Substitutions in a helical minibinder against the thioester hydrolase YbgC

A phenylalanine near the C-terminus marks the site studied here on YbgC, an acyl-CoA thioester hydrolase from Planctomycetota. Its ring lies near two leucines, forming a nonpolar patch bordered by charged side chains and a short loop. The starting design is a 67-residue minibinder that meets the site with two helices. All structures and outcomes here are computed predictions, and binding has not been measured.

Target sequence: MSTEHFPQNVTVDSNTTQIVPRYVETDQGGVVHHTVYPIYFEVGRTELLRDNGLAYSELEKAGVFFVVSDMTVKYRRPAFYDEKLLLITTCTKTTNARVEHHYELKRAETGVTLAEGTTTLACIDKQGKVCRMPEFMFPED

Starting binder sequence: DLYSEKEAALLLLGAFGFALKNGFSRQKRRDLADEVRAVLALNAAGEISRSEAERLVAELKERFKAQ

The two are predicted to dock like this:
Amino acid sequence: MSTEHFPQNVTVDSNTTQIVPRYVETDQGGVVHHTVYPIYFEVGRTELLRDNGLAYSELEKAGVFFVVSDMTVKYRRPAFYDEKLLLITTCTKTTNARVEHHYELKRAETGVTLAEGTTTLACIDKQGKVCRMPEFMFPED
Amino acid sequence: DLYSEKEAALLLLGAFGFALKNGFSRQKRRDLADEVRAVLALNAAGEISRSEAERLVAELKERFKAQ
């Protein structure tokens, strides 16, 4: 199937999510506030997992939790209230305790990249201790 | 003879792991997961026992693998 972290030749670890910024997400000029992008990223990675047949809430019921340990955002061009955006979310690396994603936010109408980013998720247990992810994240026998 | 919430979640994760090990497409993984969720819902409603649910999940895994 895959390398030790994620499948290389059949990776379906990417999806595209439509986002339409709302007024509350913008400043006075209708520009999406720089602090909003992590919320968009969370939507993207949540939908990516759903596309694979799971939800983070199901992992949580099994005692597997994730927290963001690291995040980057690069702001290239403004995004505006009420315009259609496409968020491309890619799972770029999985280890036994970490999951990394890359994000590209585009204006849907033109295809222009507005922002990029990364997140690293750390797997933790109910007590907040770093733990190993379930074996299905490492499809080795 | 009901699964706890955690036990049901672990059974679902096991089915997902089975799908990955056997190289199922994204759609096939989703389809198997949905069928397993349906079995777990029957158990949660008291309509089938744990042993019946385990048997049905095993049958689903084998049926999907043979496709």

Each trial alters the incumbent, meaning the best design so far, and is compared with it. All substitutions are in the binder.

Trial 1 makes L13K in the first helix, where the leucine rests against target L54, L59 and F136. Predicted affinity is far lower, and the variant cannot be placed reliably on the target. The likely reason is the cost of burying a charged amine among nonpolar side chains.

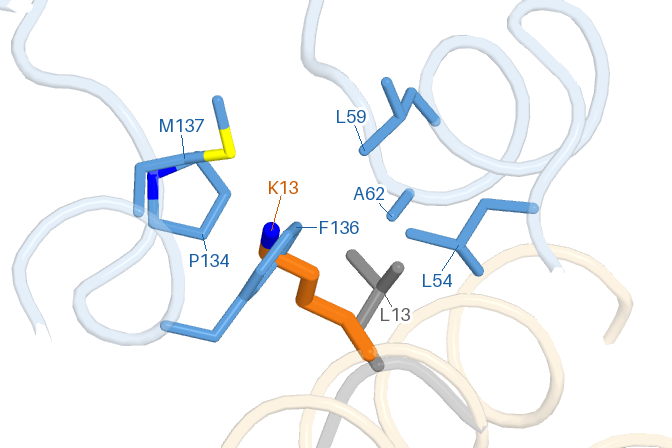
L13K is overlaid on the incumbent's pose near target L54, L59 and F136, with the old side chain gray, the new one orange and target residues blue. Throughout, dashed lines are the polar contacts of just the one model drawn; the text goes by what most predictions agree on, which may be fewer bonds.

Trial 2 combines F16Y + V39I. Binder F16 touches target N52, L54 and F136, while V39 has no consistent partner on the target. The pair is predicted to be tolerated, and the starting design stays. Y16 adds a hydrogen bond to the backbone of target N52 and a contact with G53, but binder R26 and R30 lose their salt bridges to target D51. These gains and losses may cancel.

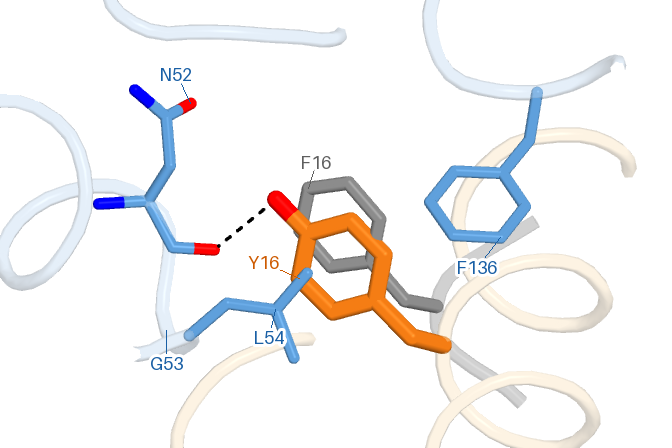
F16Y is shown with target N52, G53, L54 and F136.

Trial 3 tests A9F + G17I, where the alanine lies against target K61 and A62 and the glycine grazes F136. The variant comes out far behind in the prediction. The binder shifts, with F9 meeting target L59 and A62 and I17 reaching target T94, M133 and F138. One or both positions may need a small residue for the first helix to sit close.

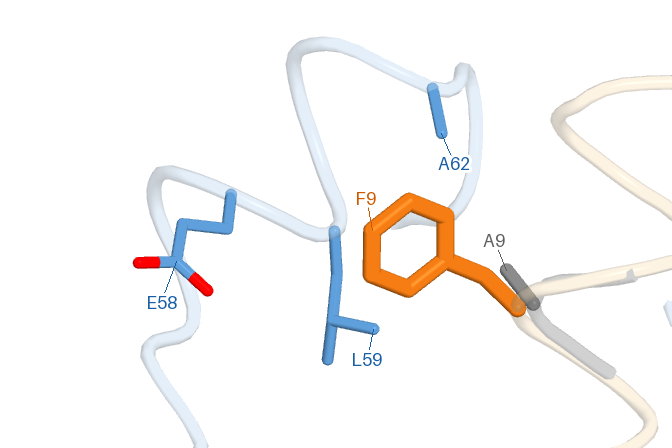
A9F is shown near target E58, L59 and A62, with the old binder overlaid on the new pose.

Trial 4 introduces E5D + L20Y. Binder E5 forms a salt bridge with target K61, and L20 contacts target F136. Predicted affinity is essentially unchanged, so neither substitution is kept. The shorter D5 scarcely reaches K61, whereas Y20 touches target F6 as well as F136, possibly making up for the lost charge pair.

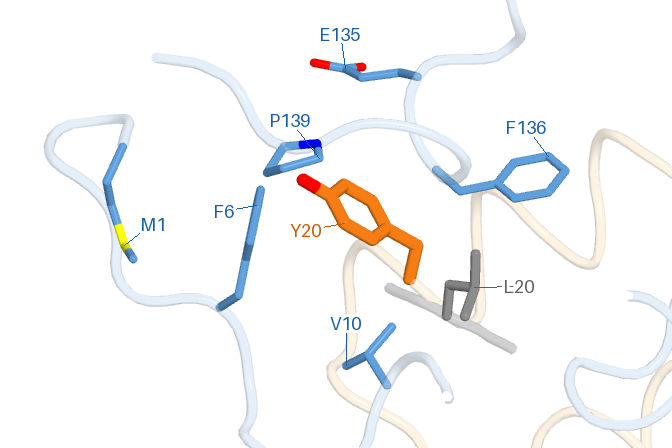
L20Y is shown with target residues including F6, F136 and P139.

Trial 5 makes F18Y at a position with no stable target contact. It is predicted to be tolerated without benefit and is not adopted. The tyrosine also stays clear of the target, which probably explains the indifference, although the salt bridge from binder R30 to target D51 disappears.

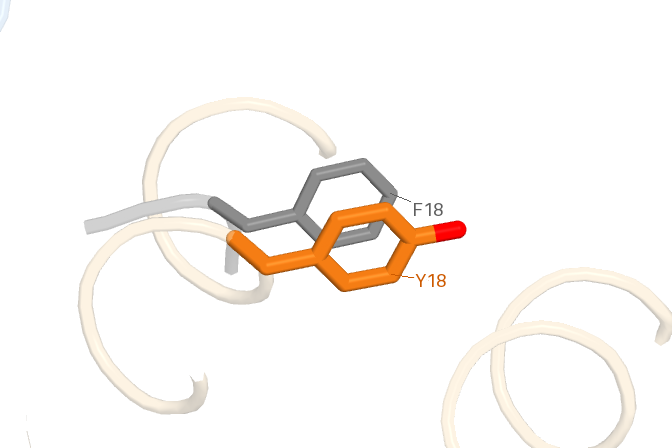
F18Y is shown with no target residue near enough to draw.

Trial 6 pairs L12F + A45K. Binder L12 lies against target L54 and E58, and A45 is outside the interface. The variant comes out level in the prediction, leaving the incumbent in place. F12 keeps the leucine's partners and K45 finds none, suggesting that position 12 has room for a ring but gains little from it.

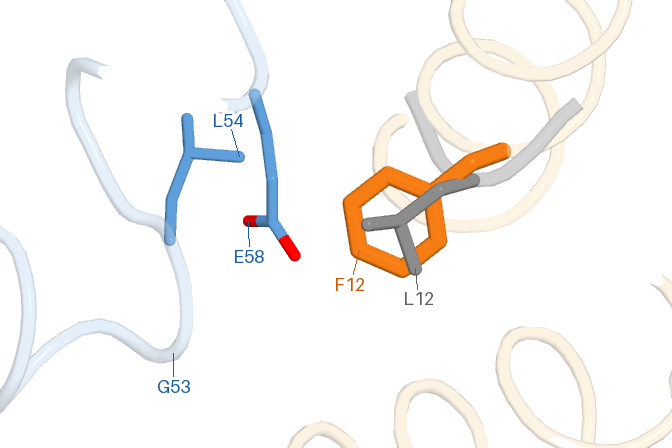
L12F is shown with target G53, L54 and E58.

Trial 7 tests L10E + R29E, replacing a leucine that contacts target A62 and an arginine hydrogen-bonded to target N52. The pair is predicted to be severely damaging, and no dependable binding arrangement emerges. Besides removing those interactions, it brings negative charge toward a site containing target D51 and E58. Either substitution could be responsible.

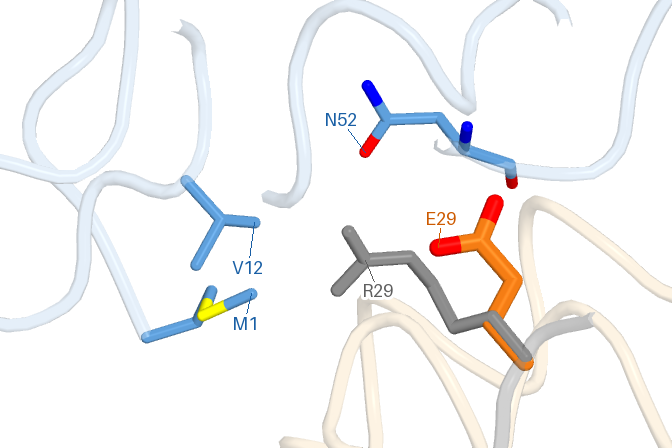
R29E is overlaid on the incumbent's pose near target M1, V12 and N52.

Trial 8 makes F16Q + A33Y. The binder's F16 ring covers target N52, L54 and F136, while A33 only brushes target G53. This is a much poorer predicted binder, with no well-defined position on the target. Loss of aromatic packing, crowding of the target loop by tyrosine, or both could account for it.

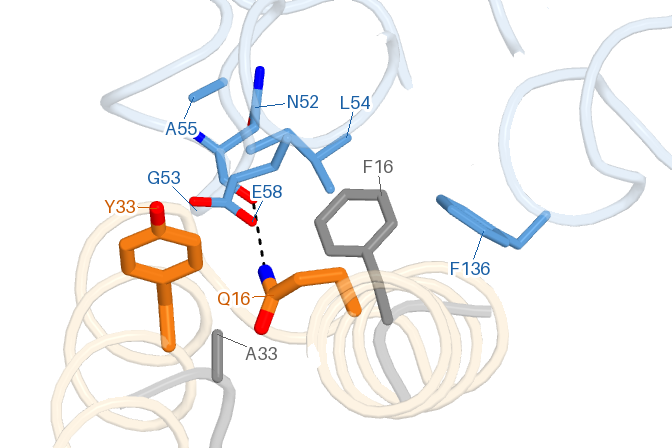
F16Q + A33Y is shown with target N52, G53, L54, A55, E58 and F136.

Trial 9 combines E7S + F16Y. Binder E7 has no regular target contact, and F16 again starts against target N52, L54 and F136. The pair is expected to help, and the variant becomes the incumbent. Y16 hydrogen-bonds to the backbone of target N52 and lies against G53 and L54, while S7 stays off the interface and binder L20 loses target F136. Tyrosine plausibly suits a spot where nonpolar surface meets exposed backbone. However, the same bond forms in trial 2 without a net gain, so the contacts do not establish which substitution matters.

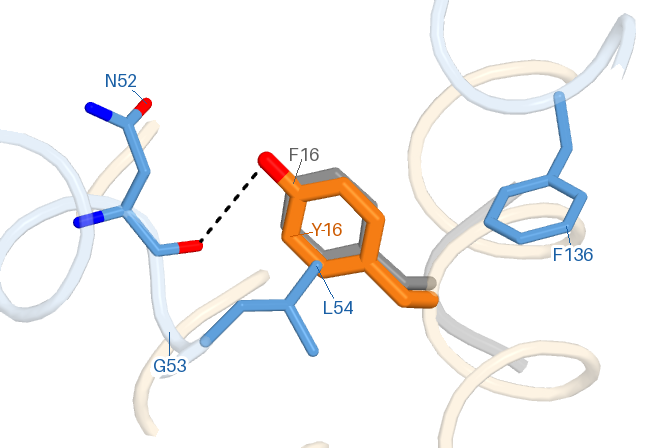
F16Y is shown beside target N52, G53, L54 and F136.

Trial 10 makes R30Y in the second helix, where the arginine now rests on target G53. Predicted affinity is much lower. Y30 hydrogen-bonds to the backbone of target D51 and touches N52 and G53, but the binder moves: its R26 loses target S14 and D51, and its R29 loses the bond to target N52. The rigid ring appears to fit only at its neighbors' expense.

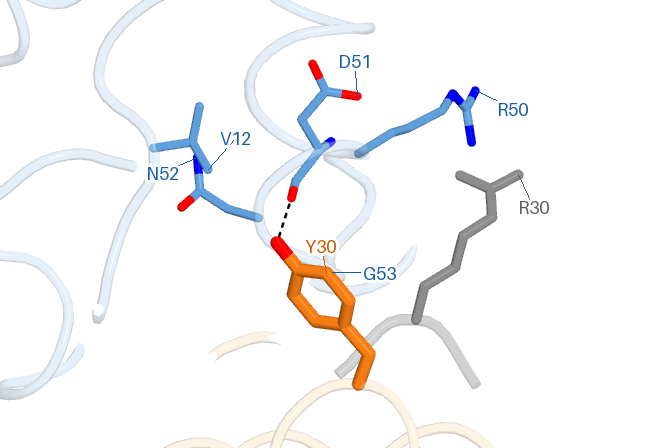
R30Y is shown with target V12, R50, D51, N52 and G53.

Trial 11 tests A33M, at an alanine that contacts target G53 in the incumbent. The variant comes out ahead in the prediction and is carried forward. M33 itself only skims target G53 and L54. Elsewhere, binder Y16 and L20 regain target F136, and binder R29 bonds to the backbone of target N52, although R26 loses its bond to target S14. The benefit may therefore be indirect, arising from how the helices settle.

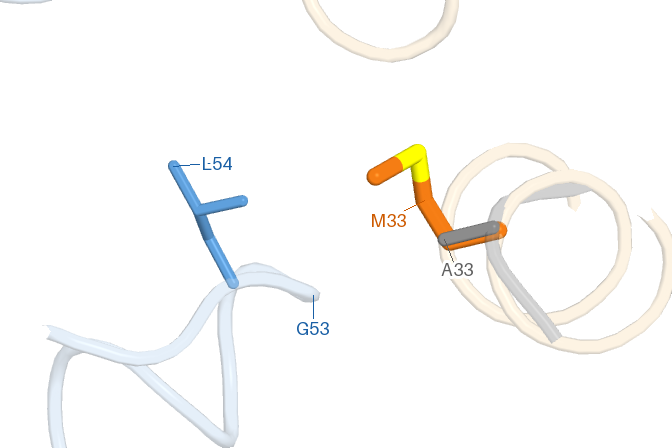
A33M is shown near target G53 and L54, with the old binder overlaid on the new pose.

Trial 12 makes R37I. This binder arginine hydrogen-bonds to the backbone of target G53 and forms a salt bridge with target E58. The substitution is expected to hurt greatly. I37 makes only glancing contact with G53, and the binder adopts a different pose. Isoleucine can supply neither polar interaction, which suggests that they help orient the second helix.

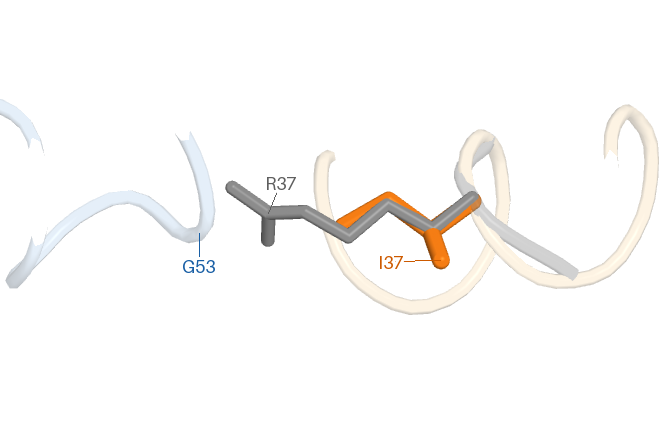
R37I is shown near target G53, with the old binder overlaid on the new pose.

Trial 13 introduces K21W + R37M. Binder K21 forms a salt bridge with target E4 and touches F6, while R37 holds target G53 and E58. The variant falls far behind in the prediction, and its placement is uncertain. Methionine is long and flexible but lacks arginine's charge and hydrogen-bond donors. That fits trial 12, though losing the lysine may also contribute.

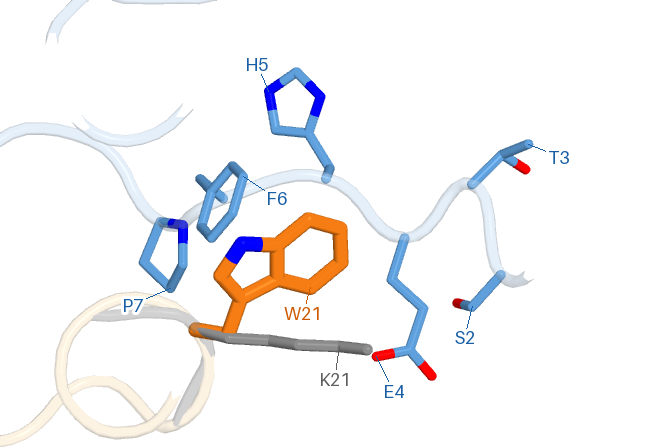
K21W is overlaid on the incumbent's pose near target residues S2 through P7.

Trial 14 pairs F18E + R30L. Binder F18 is away from the interface, and R30 by now only loosely approaches target R50, D51, N52 and G53. The pair is predicted to be advantageous and gives the next incumbent. L30 settles against target G53, and binder R26 gains hydrogen bonds to the backbones of target N9 and D51, while L13 loses target L54 and A62. Leucine may fit over the glycine more neatly than arginine or tyrosine. E18 makes no lasting contact, but its contribution cannot be separated.

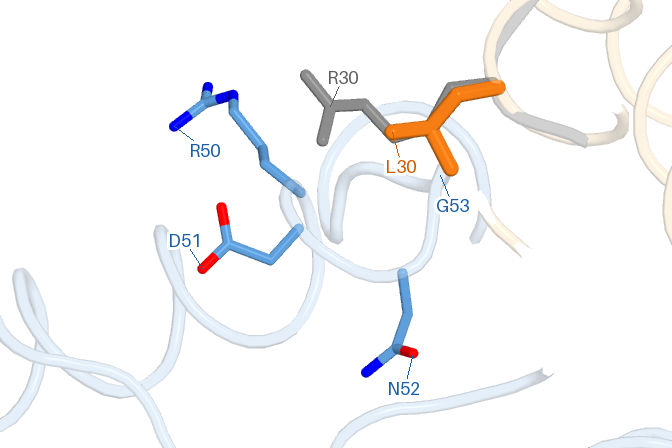
R30L is shown with target R50, D51, N52 and G53.

Trial 15 makes L13Y, where the leucine now contacts target L59 and F136. The result is a far poorer predicted binder. Y13 reaches target L54 and P134 as well, but the binder shifts, breaking the bonds from its Y16, R26 and R29 to the backbones of target N52, N9 and V10, respectively. Together with L13K, this suggests a pocket suited to a nonpolar side chain of moderate size.

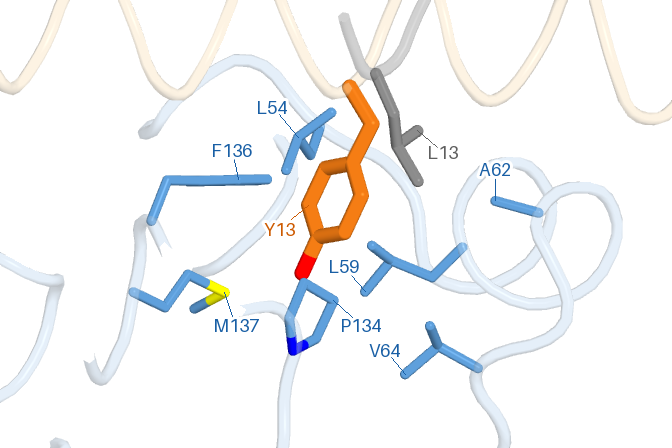
L13Y is shown with target residues including L54, L59, P134 and F136.

Trial 16 tests R26D + R29L. Binder R26 lies along target V10 and V12 and bonds to the backbones of N9 and D51, while binder R29 bonds to the backbones of target V10 and N52. Predicted affinity is sharply lower, and no convincing complex forms. Neither new side chain can donate hydrogen bonds as arginine does, a likely cause, though their separate effects are unknown.

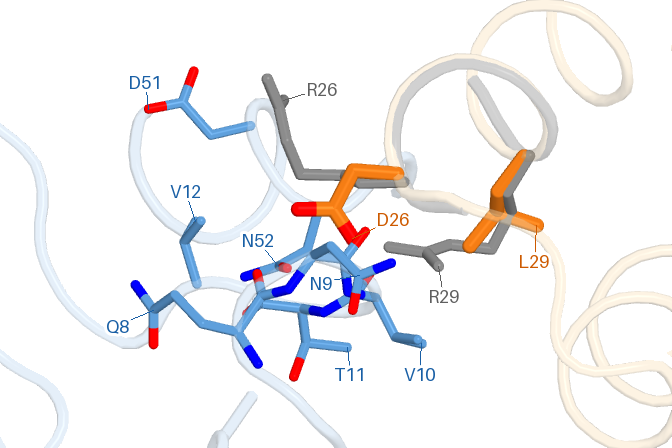
R26D + R29L is overlaid on the incumbent's pose near target N9, V10, V12, D51 and N52.

Trial 17 combines A9S + R37Y, changing the alanine beside target K61 and A62 and the arginine that links target G53 and E58. The pair is predicted to be highly damaging, leaving the binder without a settled position. As in the earlier replacements of R37, the missing salt bridge is a plausible cause, although a polar serine at position 9 may add to the cost.

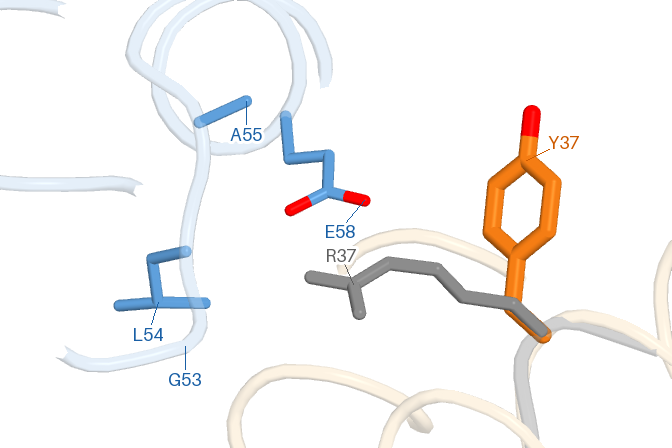
R37Y is overlaid on the incumbent's pose near target G53, L54, A55 and E58.

Trial 18 makes L20Y + L30R. Binder L20 touches target F6 and F136, and L30 covers target G53. The variant comes out behind in the prediction. Y20 only grazes target F136 and P139, and R30 turns to target D51. Binder R26 gains a salt bridge with target D13 but gives up N9 and V12. Trials 4 and 14 point toward the restored arginine as the cause, but the tyrosine also packs less closely here than before.

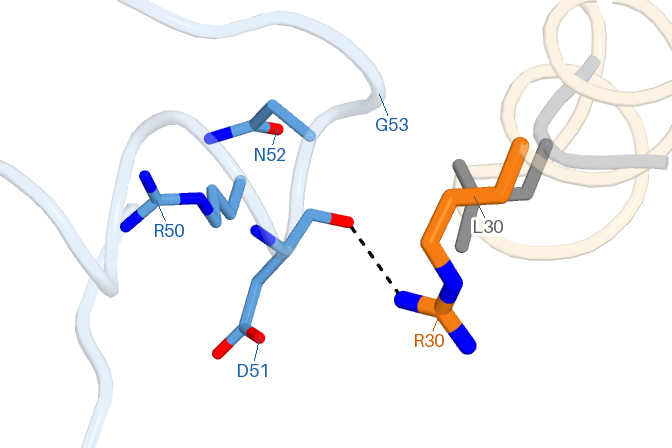
L30R is shown with target R50, D51, N52 and G53.

The best design overall is the incumbent from trial 14. It carries E7S + F16Y + F18E + R30L + A33M and is a far better predicted binder than the starting design, with a confidently modelled interface.

Final binder sequence: DLYSEKSAALLLLGAYGEALKNGFSRQKRLDLMDEVRAVLALNAAGEISRSEAERLVAELKERFKAQ

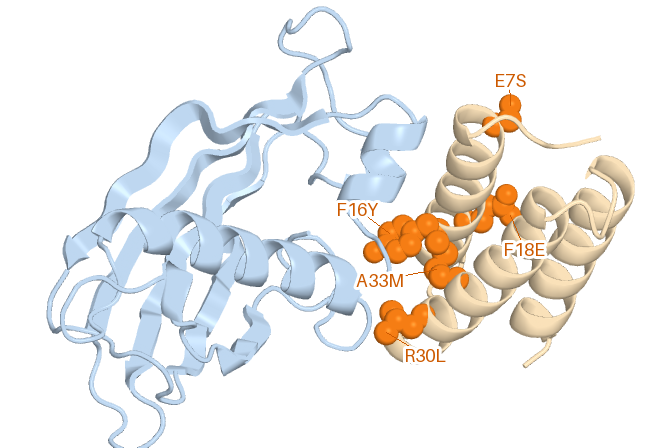
The final complex is shown with the target pale blue, the binder pale orange and the side chains that differ from the start as orange spheres.

Against this target, the predictions favor a first helix that covers the nonpolar patch around target F136. Binder position 13 prefers leucine to lysine or tyrosine, and leucine at 20 spans target F6 and F136. Position 16 appears to need an aromatic ring, with tyrosine also reaching the backbone of target N52. Position 12 accepts leucine or phenylalanine, while small residues at 9 and 17 seem safest, on evidence from paired substitutions.

On the binder's second helix, the predictions favor arginine at 37 to engage target G53 and E58. Arginines at 26 and 29, which bond to the target backbone, also appear valuable, though neither is tested alone. Leucine at 30 and methionine at 33 are favored beside target G53. The changes to avoid are charge in the nonpolar patch, removal of the arginines at 26, 29 and 37, and bulky rings at 13 or 30, which add local contacts but displace the modelled binder.